# Recognition of a plasma kallikrein Apple domain by an antibody Fv

The target was an Apple domain of human plasma kallikrein: CHRDIYKGVDMRGVNFNVSKVSSVEECQKRCTSNIRCQFFSYATQTFHKAEYRNNCLLKYSPGGTPTAIKVLSNVESGFSLKPC

The starting Fv was: VH: EVQLVESGGGLVQPGGSLRLSCAASGFTVSDSEMNWVRQAPGKGLEWVGEITDYFDLVTTHYAESVKGRFTISRDDSKNSLYLQMNSLKTEDTAVYYCARIGPPYYSYGDPHPYMAPWGQGTTVTVSS VL: DIVMTQTPLSLSVTPGQPASISCKSSQSLLLSNGSSNFNWVLQKPGQSPQRLIYELSNRDSGVPDRFSGSGSGTDFTLKISRVEAEDVGVYYCMQDDNTVTFGQGTKLEIK

In silico complex, binder last:
Amino acid sequence: CHRDIYKGVDMRGVNFNVSKVSSVEECQKRCTSNIRCQFFSYATQTFHKAEYRNNCLLKYSPGGTPTAIKVLSNVESGFSLKPC
Amino acid sequence: EVQLVESGGGLVQPGGSLRLSCAASGFTVSDSEMNWVRQAPGKGLEWVGEITDYFDLVTTHYAESVKGRFTISRDDSKNSLYLQMNSLKTEDTAVYYCARIGPPYYSYGDPHPYMAPWGQGTTVTVSS
Amino acid sequence: DIVMTQTPLSLSVTPGQPASISCKSSQSLLLSNGSSNFNWVLQKPGQSPQRLIYELSNRDSGVPDRFSGSGSGTDFTLKISRVEAEDVGVYYCMQDDNTVTFGQGTKLEIK
């Protein structure tokens, strides 16, 4: 169970849902409520590309973990809380 | 060594088309915000457009002066960036650079996380 | 689009003397973390452009510490504490928040 929110990182995986939310906590809540979601990335309102701001990207991968971890400013990532 | 090499420039008549290439080495194009920038003779730098791959969501954006006429694409298997230029005008005459512009976006352990390379440029001349 | 306005457009400096270049943006570039997506780029004679300063004040690798960037919101400055012959060229300010726009350039010459 990974409750922490990791700042400054993009967790790569298979995106299957993109929606606008106002906080990273809401993004994690959406991931936790979605049976397919294993982890997520959230672009904050300060992300340098306007079209991505406030995007909540819900993700999975065949191995259940991110396929890559990338450093990217104004992104916050985390895991589904379902295992909790 | 991190390097960008442009090619494909030349002389073309107004209304013609040309495809520029940019080969990258020392870093992965798909991990980067890649840009085309041009410089008309005796003039300053002008942004042409970009291709990004944030969150595995590939998007492109263009300067208003080229929108609808130019298309940026990439071939990840060749680690290369392309600029397709259609309906060329004399005001498109310039040296065209590819460049890595934007905040750092990289995997942990990347030896060059903050590199912002520019190529040497390729010249496009649009003239009757 | 964000318009970037540089002053002066031309600067002639005796070697060893300081130089200062100003750039004004038409909109605030201030980020919530106190920095800005603001950069300085140098194009030396006959060469392609190269980045000098990124995210307001960070020197790129290999850039001498005589170069410093500063600014806030809409007003930005590049300072060279002691100009050397190798510093000649055209300096551009550049913002890369959402889109990319450049200033008109400032030509630095040695007199």

Binder residues are prefixed HC (heavy chain) or LC (light chain), and all others belong to the target. Numbering is sequential along each chain.

The site combined a strand surface, including Asp10, Arg12 and Ile69 to Val71, with loops and a short helix bearing Phe47 to Arg53 and Leu72. Initially, HC Tyr54 and HC Phe55 lay against Phe47, Tyr52 and Leu72, while binder carboxylates paired with Arg12, Lys49, Arg53 and Lys70. All structures and outcomes here were computed, and none was measured. Each trial was built on and compared with the best design so far, called the reference.

Trial 1. Glycine in place of HC Asp56 (CDR-H2), with glutamate in place of LC Asp97 (CDR-L3), ranked higher and became the reference. Glycine gave up a salt bridge to Arg12. The longer glutamate kept the bridge to Arg53 and added a backbone hydrogen bond with Ala50, while His48 exchanged heavy-chain hydrogen-bond partners for LC Asn37 and LC Asp96. Better seating of the light chain may have outweighed the lost bridge.

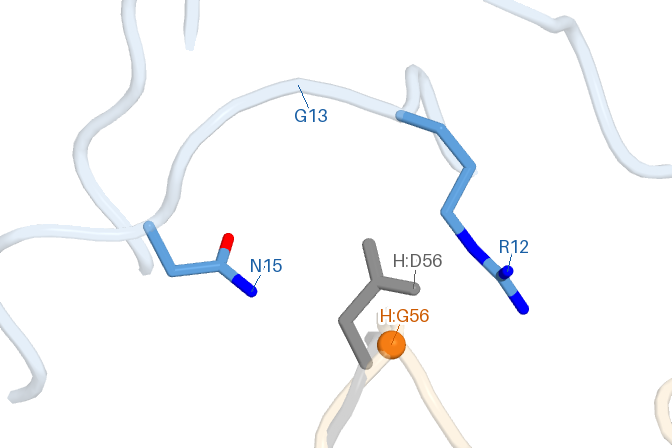
Glycine in place of HC Asp56 near Arg12 and Asn15, with the old side chain gray, the new orange and target residues blue. These views use one predicted model apiece and draw its polar contacts as dashes; the text follows the consensus of the predictions, so the two can differ.

Trial 2. Phenylalanine in place of HC Tyr54, serine in place of both HC Pro103 and LC Asp96, and aspartate in place of LC Glu97 underperformed in silico. Phenylalanine preserved the aromatic packing, but LC Ser96 and LC Asn37 lost their hydrogen bonds to His48, a plausible cost.

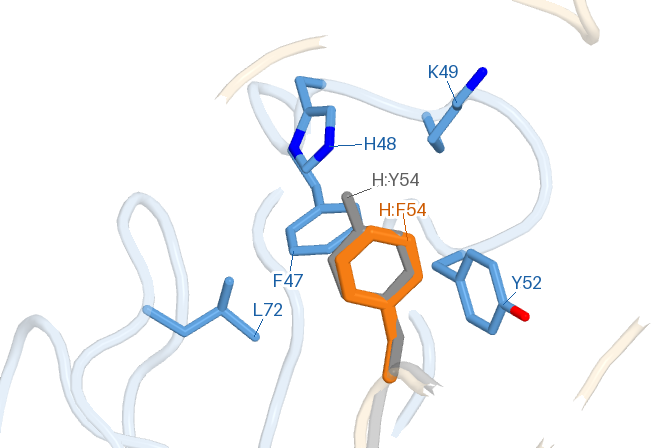
Phenylalanine in place of HC Tyr54, with Phe47, Tyr52 and Leu72.

Trial 3. With aspartate in place of both LC Asn33 and LC Glu97, serine in place of LC Asn98 and glycine in place of LC Thr99, predicted binding was weaker. Contacts at all four positions were unchanged, leaving the decline unexplained.

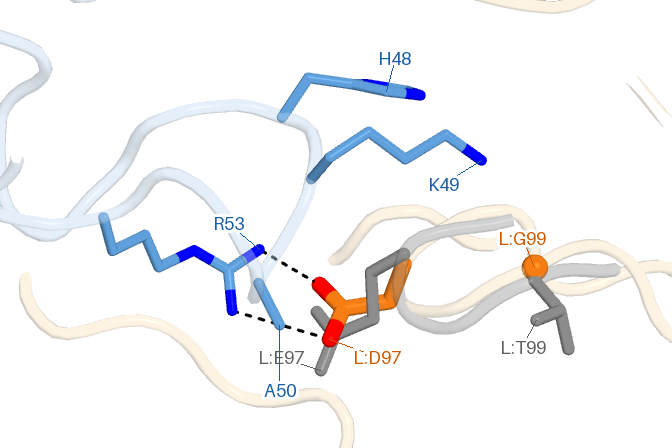
Aspartate and glycine in place of LC Glu97 and LC Thr99, near Lys49 and Arg53.

Trial 4. Lysine in place of HC Tyr54, phenylalanine in place of HC Tyr105 and aspartate in place of LC Thr99 ranked far lower. No reliable complex emerged. HC Tyr54 had rested against Phe47, Tyr52 and Leu72, a largely nonpolar patch where burying a charge could be costly.

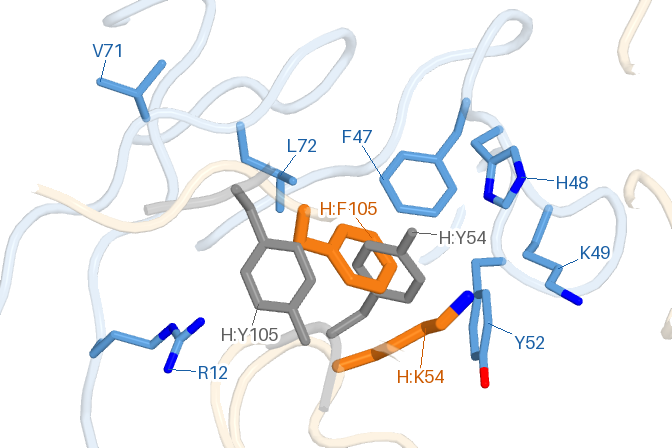
Lysine and phenylalanine in place of HC Tyr54 and HC Tyr105, with Phe47 and Leu72.

Trial 5. Leucine in place of both HC Tyr108 (CDR-H3) and LC Phe38 (CDR-L1) was probably damaging, by the model. HC Leu108 gained packing and a backbone hydrogen bond with Ile69, but LC Asn37 lost contacts with His48. LC Phe38 had no steady target partner and may instead have supported its loop.

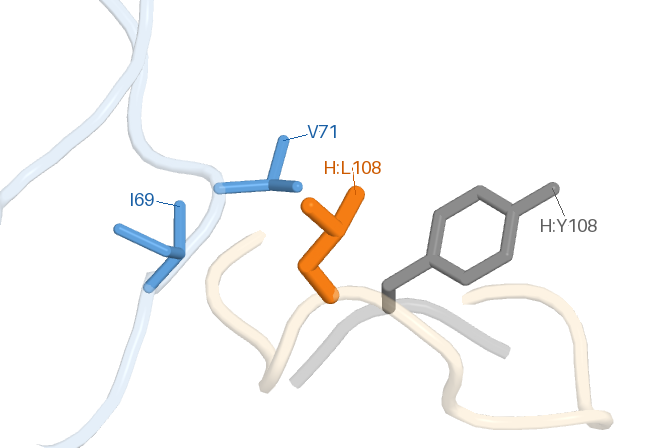
Leucine in place of HC Tyr108, beside Ile69 and Val71.

Trial 6. Glutamate in place of HC Gly56, leucine in place of HC Gly102, valine in place of HC Tyr108 and asparagine in place of LC Asp96 ranked lower. The glutamate bridged to Arg12 and Lys59 but approached the like-charged Asp10, and neutral LC Asn96 scarcely reached His48. Either drawback could have offset the new bridges.

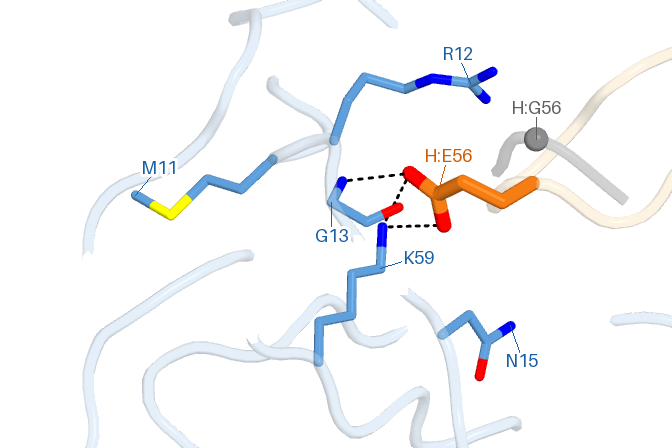
Glutamate in place of HC Gly56, with Arg12, Asn15 and Lys59.

Trial 7. A design with aspartate in place of both HC Gly56 and LC Glu97, isoleucine in place of LC Leu56 and histidine in place of LC Thr99 was far less likely to bind, by the model. The Arg12 salt bridge returned, but HC Glu50 parted from Lys49 and HC Tyr105 from Leu72. The bulkier histidine, still bonded to Lys49, may have disturbed that lysine's surroundings.

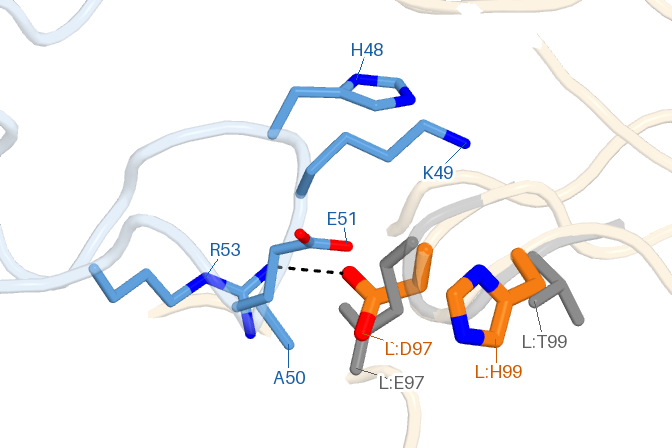
Aspartate and histidine in place of LC Glu97 and LC Thr99, near Lys49 and Arg53.

Trial 8. Arginine in place of HC Tyr108, with aspartate in place of LC Glu97, was predicted to bind more weakly. Arginine gained a backbone hydrogen bond with Ile69. The aspartate held Arg53 but lost the Ala50 backbone bond, although it had kept that bond in earlier trials, so its shorter reach was at most a partial explanation.

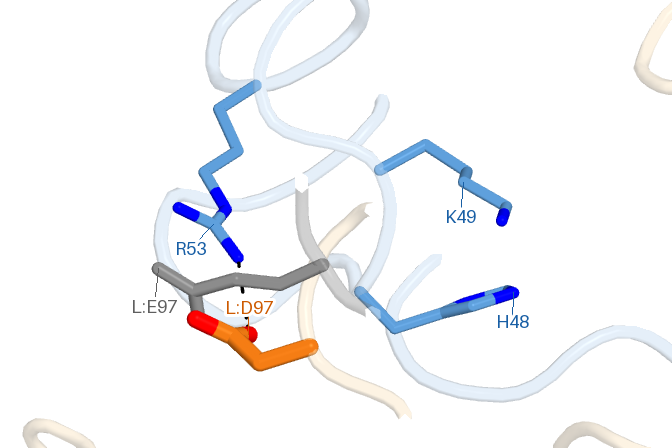
Aspartate in place of LC Glu97, with His48, Lys49 and Arg53.

Trial 9. In CDR-H3, lysine in place of HC Pro103 and aspartate in place of HC Ser107 underperformed in silico. The aspartate turned a hydrogen bond with Lys70 into a salt bridge, and the lysine still lay against His48. However, CDR-L1 lost contact with Gln45 and Thr46. Exchanging rigid proline for a flexible cation may have suited this basic site poorly.

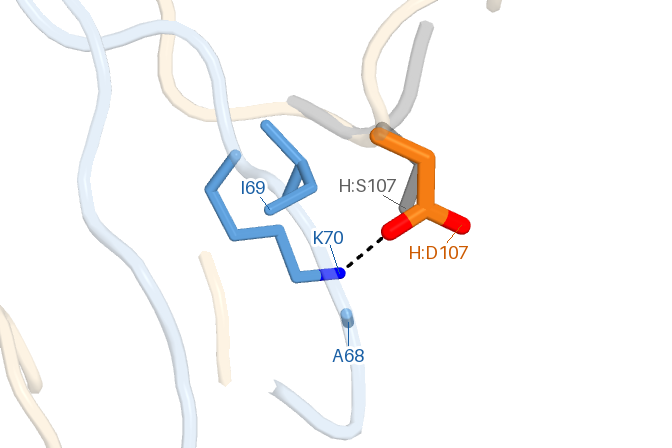
Aspartate in place of HC Ser107, beside Ile69 and Lys70.

Trial 10. Isoleucine in place of HC Leu57, aspartate in place of HC Ser107 and asparagine in place of both HC His112 and HC Tyr114 were predicted to be advantageous, and were carried forward. The Lys70 salt bridge formed again, now with HC Pro103 retained, and HC Tyr108 gained a backbone bond with Ile69. Isoleucine touched the target only lightly and the asparagines made no steady contact, so charge pairing was a plausible but unisolated cause.

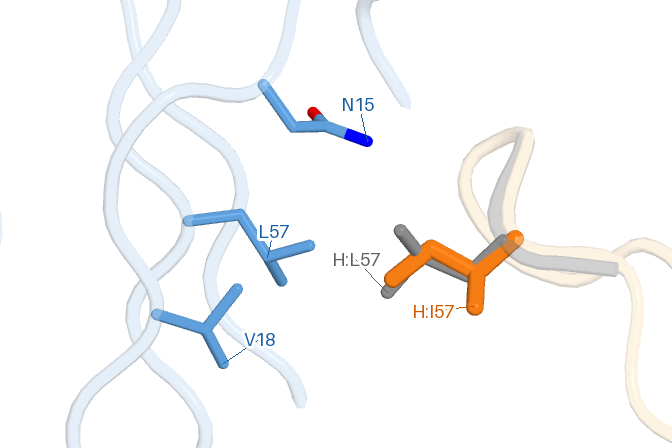
Isoleucine in place of HC Leu57, with target Asn15, Val18 and Leu57.

Trial 11. Threonine in place of HC Asp31, with tyrosine in place of HC Glu33, LC Asn33 and LC Asp96, was predicted to be severely damaging. CDR-H1 lost its salt bridges to Lys70 and Lys49, and LC Tyr96 lacked the aspartate's side-chain bond to His48. Removing three carboxylates probably spoiled the electrostatic match.

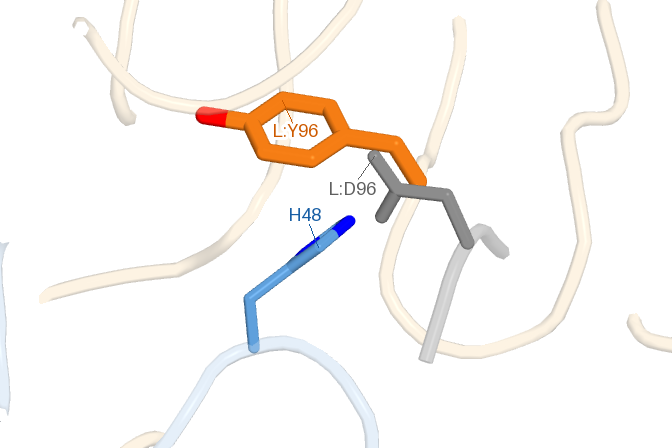
Tyrosine in place of LC Asp96, beside His48.

Trial 12. Leucine in place of HC Ile57, serine in place of LC Asn37 and aspartate in place of LC Glu97 ranked slightly lower. The asparagine had bonded to both backbone and side chain of His48, which the smaller serine only grazed. The Ala50 bond also disappeared, though new heavy-chain bonds to His48 may have softened these losses.

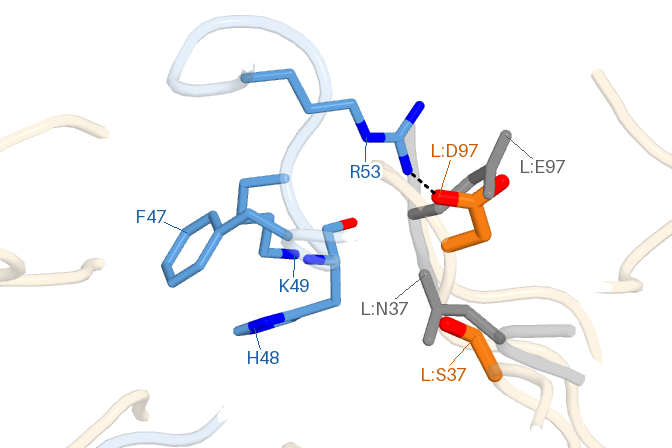
Aspartate and serine in place of LC Glu97 and LC Asn37, with His48 and Arg53.

Trial 13. Aspartate in place of HC Glu33, valine in place of HC Tyr54 and asparagine in place of HC Thr59 were predicted to be tolerated, without gain, and the reference stood. Valine kept nonpolar contact with Phe47 and Tyr52, and asparagine preserved the hydrogen bond to Tyr52. The shorter acid lost its Lys49 bridge, perhaps balanced by new packing elsewhere.

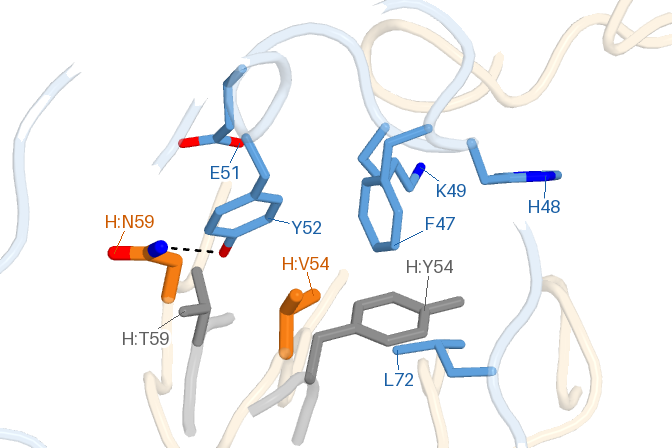
Valine and asparagine in place of HC Tyr54 and HC Thr59, near Phe47 and Tyr52.

Trial 14. Tyrosine in place of HC Asp53, with tryptophan in place of both HC Gly56 and HC Pro104, ranked about level and was not kept. The tyrosine bonded to Arg12, and HC Trp56 covered Asp10, Arg12 and Lys70. Meanwhile HC Asp31 lost its salt bridge and HC Phe55 some packing, so added bulk apparently just traded contacts.

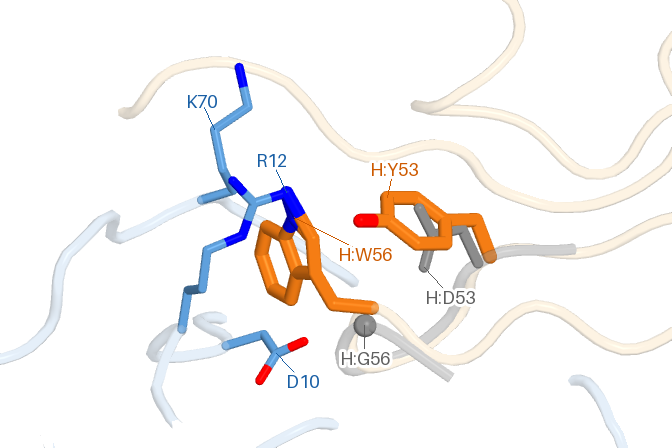
Tryptophan and tyrosine in place of HC Gly56 and HC Asp53, with Asp10, Arg12 and Lys70.

Trial 15. Tyrosine in place of HC Gly56, histidine in place of both HC Ile57 and LC Glu97, and asparagine in place of LC Ser32 underperformed badly in silico. The binder could not be placed with confidence. Removing the acidic partner of Arg53 was one possible cause.

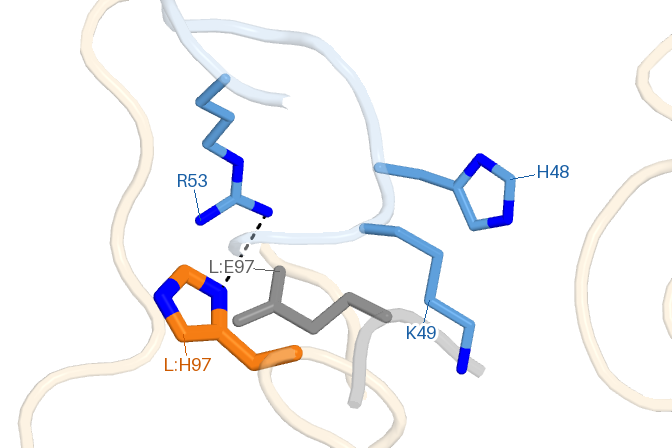
Histidine in place of LC Glu97, with His48, Lys49 and Arg53.

Trial 16. Leucine in place of HC Phe55 and phenylalanine in place of HC Tyr106 made binding less likely, by the model. HC Phe106 retained the contacts with Val71, whereas leucine lost those with Ser41, Ala43, Phe47 and Tyr52. This suggested that CDR-H2 needed a broad ring to span that surface.

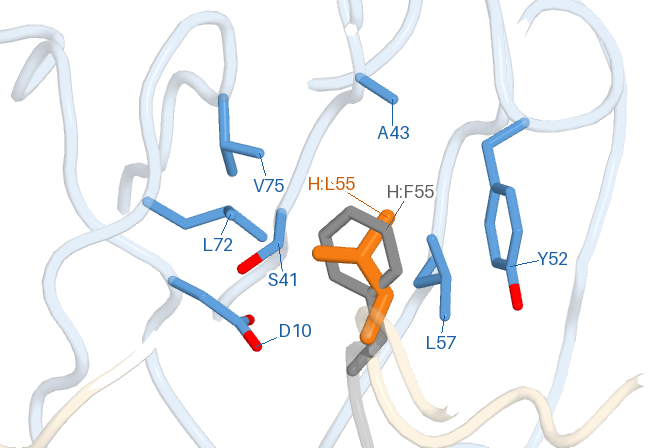
Leucine in place of HC Phe55, with Ser41, Ala43, Tyr52 and Leu72.

Trial 17. Isoleucine in place of HC Pro103, leucine in place of HC Tyr108 and alanine in place of LC Asp60 gave tighter predicted binding and a new reference. The branched, nonpolar isoleucine reached Leu72 as well as His48, possibly supplying the gain. Leucine preserved the contacts with Ile69 and Val71, and LC Ala60, in CDR-L2, had no steady partner.

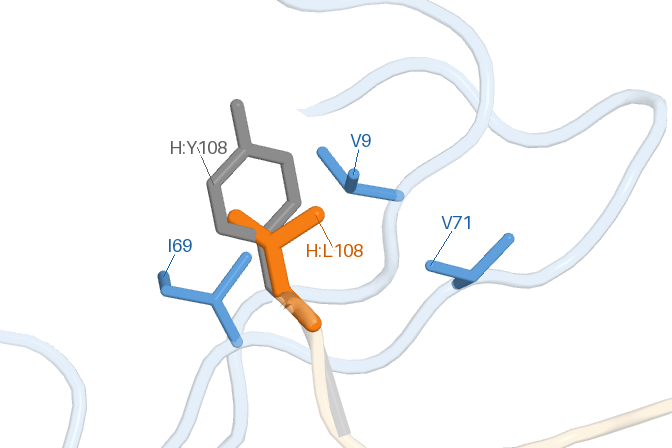
Leucine in place of HC Tyr108, with Val9, Ile69 and Val71.

Trial 18. Glycine in place of HC Pro104, lysine in place of HC Tyr105 and tryptophan in place of LC Val100 ranked far lower. The tyrosine had hydrogen-bonded to Asp10 and lain against Lys70 and Leu72, whereas lysine merely brushed Ser73. Losing both the ring and the stiffening proline may have unseated CDR-H3.

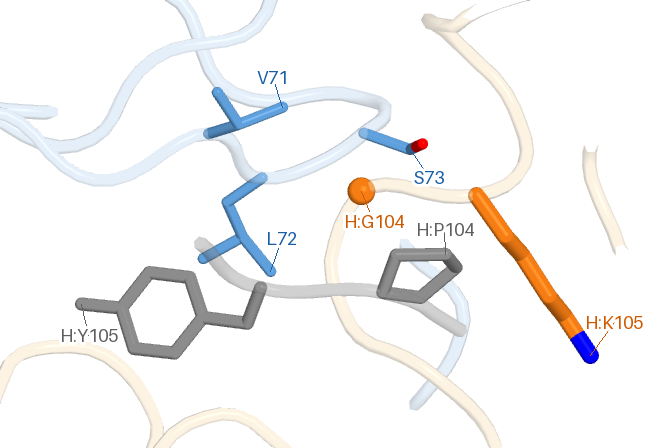
Lysine and glycine in place of HC Tyr105 and HC Pro104 near Val71, Leu72 and Ser73, with the old binder superimposed on the new pose.

Trial 19. Histidine in place of LC Asp96, with glutamine in place of LC Thr99, was predicted to be damaging. Both positions kept their backbone bonds to Lys49, but hydrogen bonds to His48 were lost from LC His96 and LC Asn37. The small carboxylate again seemed to help hold His48 against the light chain.

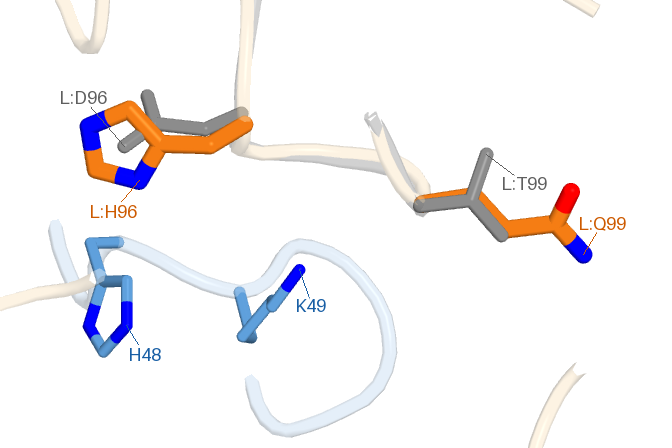
Histidine and glutamine in place of LC Asp96 and LC Thr99, beside His48 and Lys49.

The best design was that of trial 17, which also carried the mutations of trials 1 and 10. It ranked far above the start and had a confidently predicted interface.

Its sequence was: VH: EVQLVESGGGLVQPGGSLRLSCAASGFTVSDSEMNWVRQAPGKGLEWVGEITDYFGIVTTHYAESVKGRFTISRDDSKNSLYLQMNSLKTEDTAVYYCARIGIPYYDLGDPNPNMAPWGQGTTVTVSS VL: DIVMTQTPLSLSVTPGQPASISCKSSQSLLLSNGSSNFNWVLQKPGQSPQRLIYELSNRASGVPDRFSGSGSGTDFTLKISRVEAEDVGVYYCMQDENTVTFGQGTKLEIK

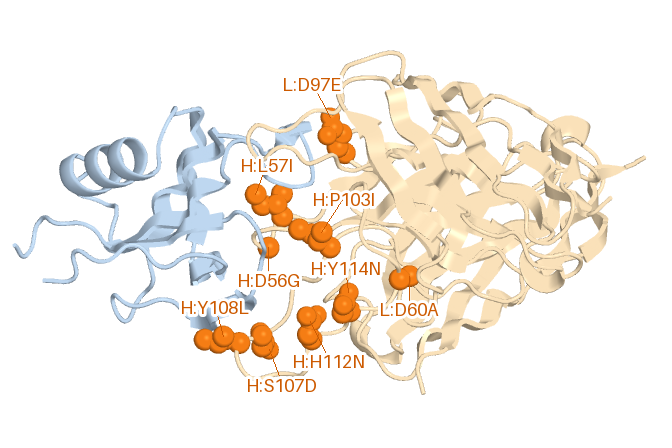
The final complex, with target pale blue, binder pale orange and side chains that differ from the start as orange spheres.

The predictions favored a nonpolar center: aromatic HC Phe55 across Phe47, Tyr52 and Leu72, beside HC Tyr54, where valine was tolerated. In CDR-H3 they favored HC Tyr105 against Asp10 and Leu72, aliphatic HC Ile103, and backbone bonds from HC Tyr106 and HC Leu108 to Val71 and Ile69. Around this center they favored acids, with HC Glu33 and HC Glu50 facing Lys49, HC Asp31 facing Lys70 and LC Glu97 facing Arg53, while LC Asp96 and LC Asn37 hydrogen-bonded to His48. A salt bridge to Arg12 appeared dispensable.

Because mutations always came in groups, these assignments remained inferences. Within that limit, the predictions argued against lysine in the nonpolar center, shrinking HC Phe55, replacing LC Asp96 or LC Glu97, and removing several acids at once.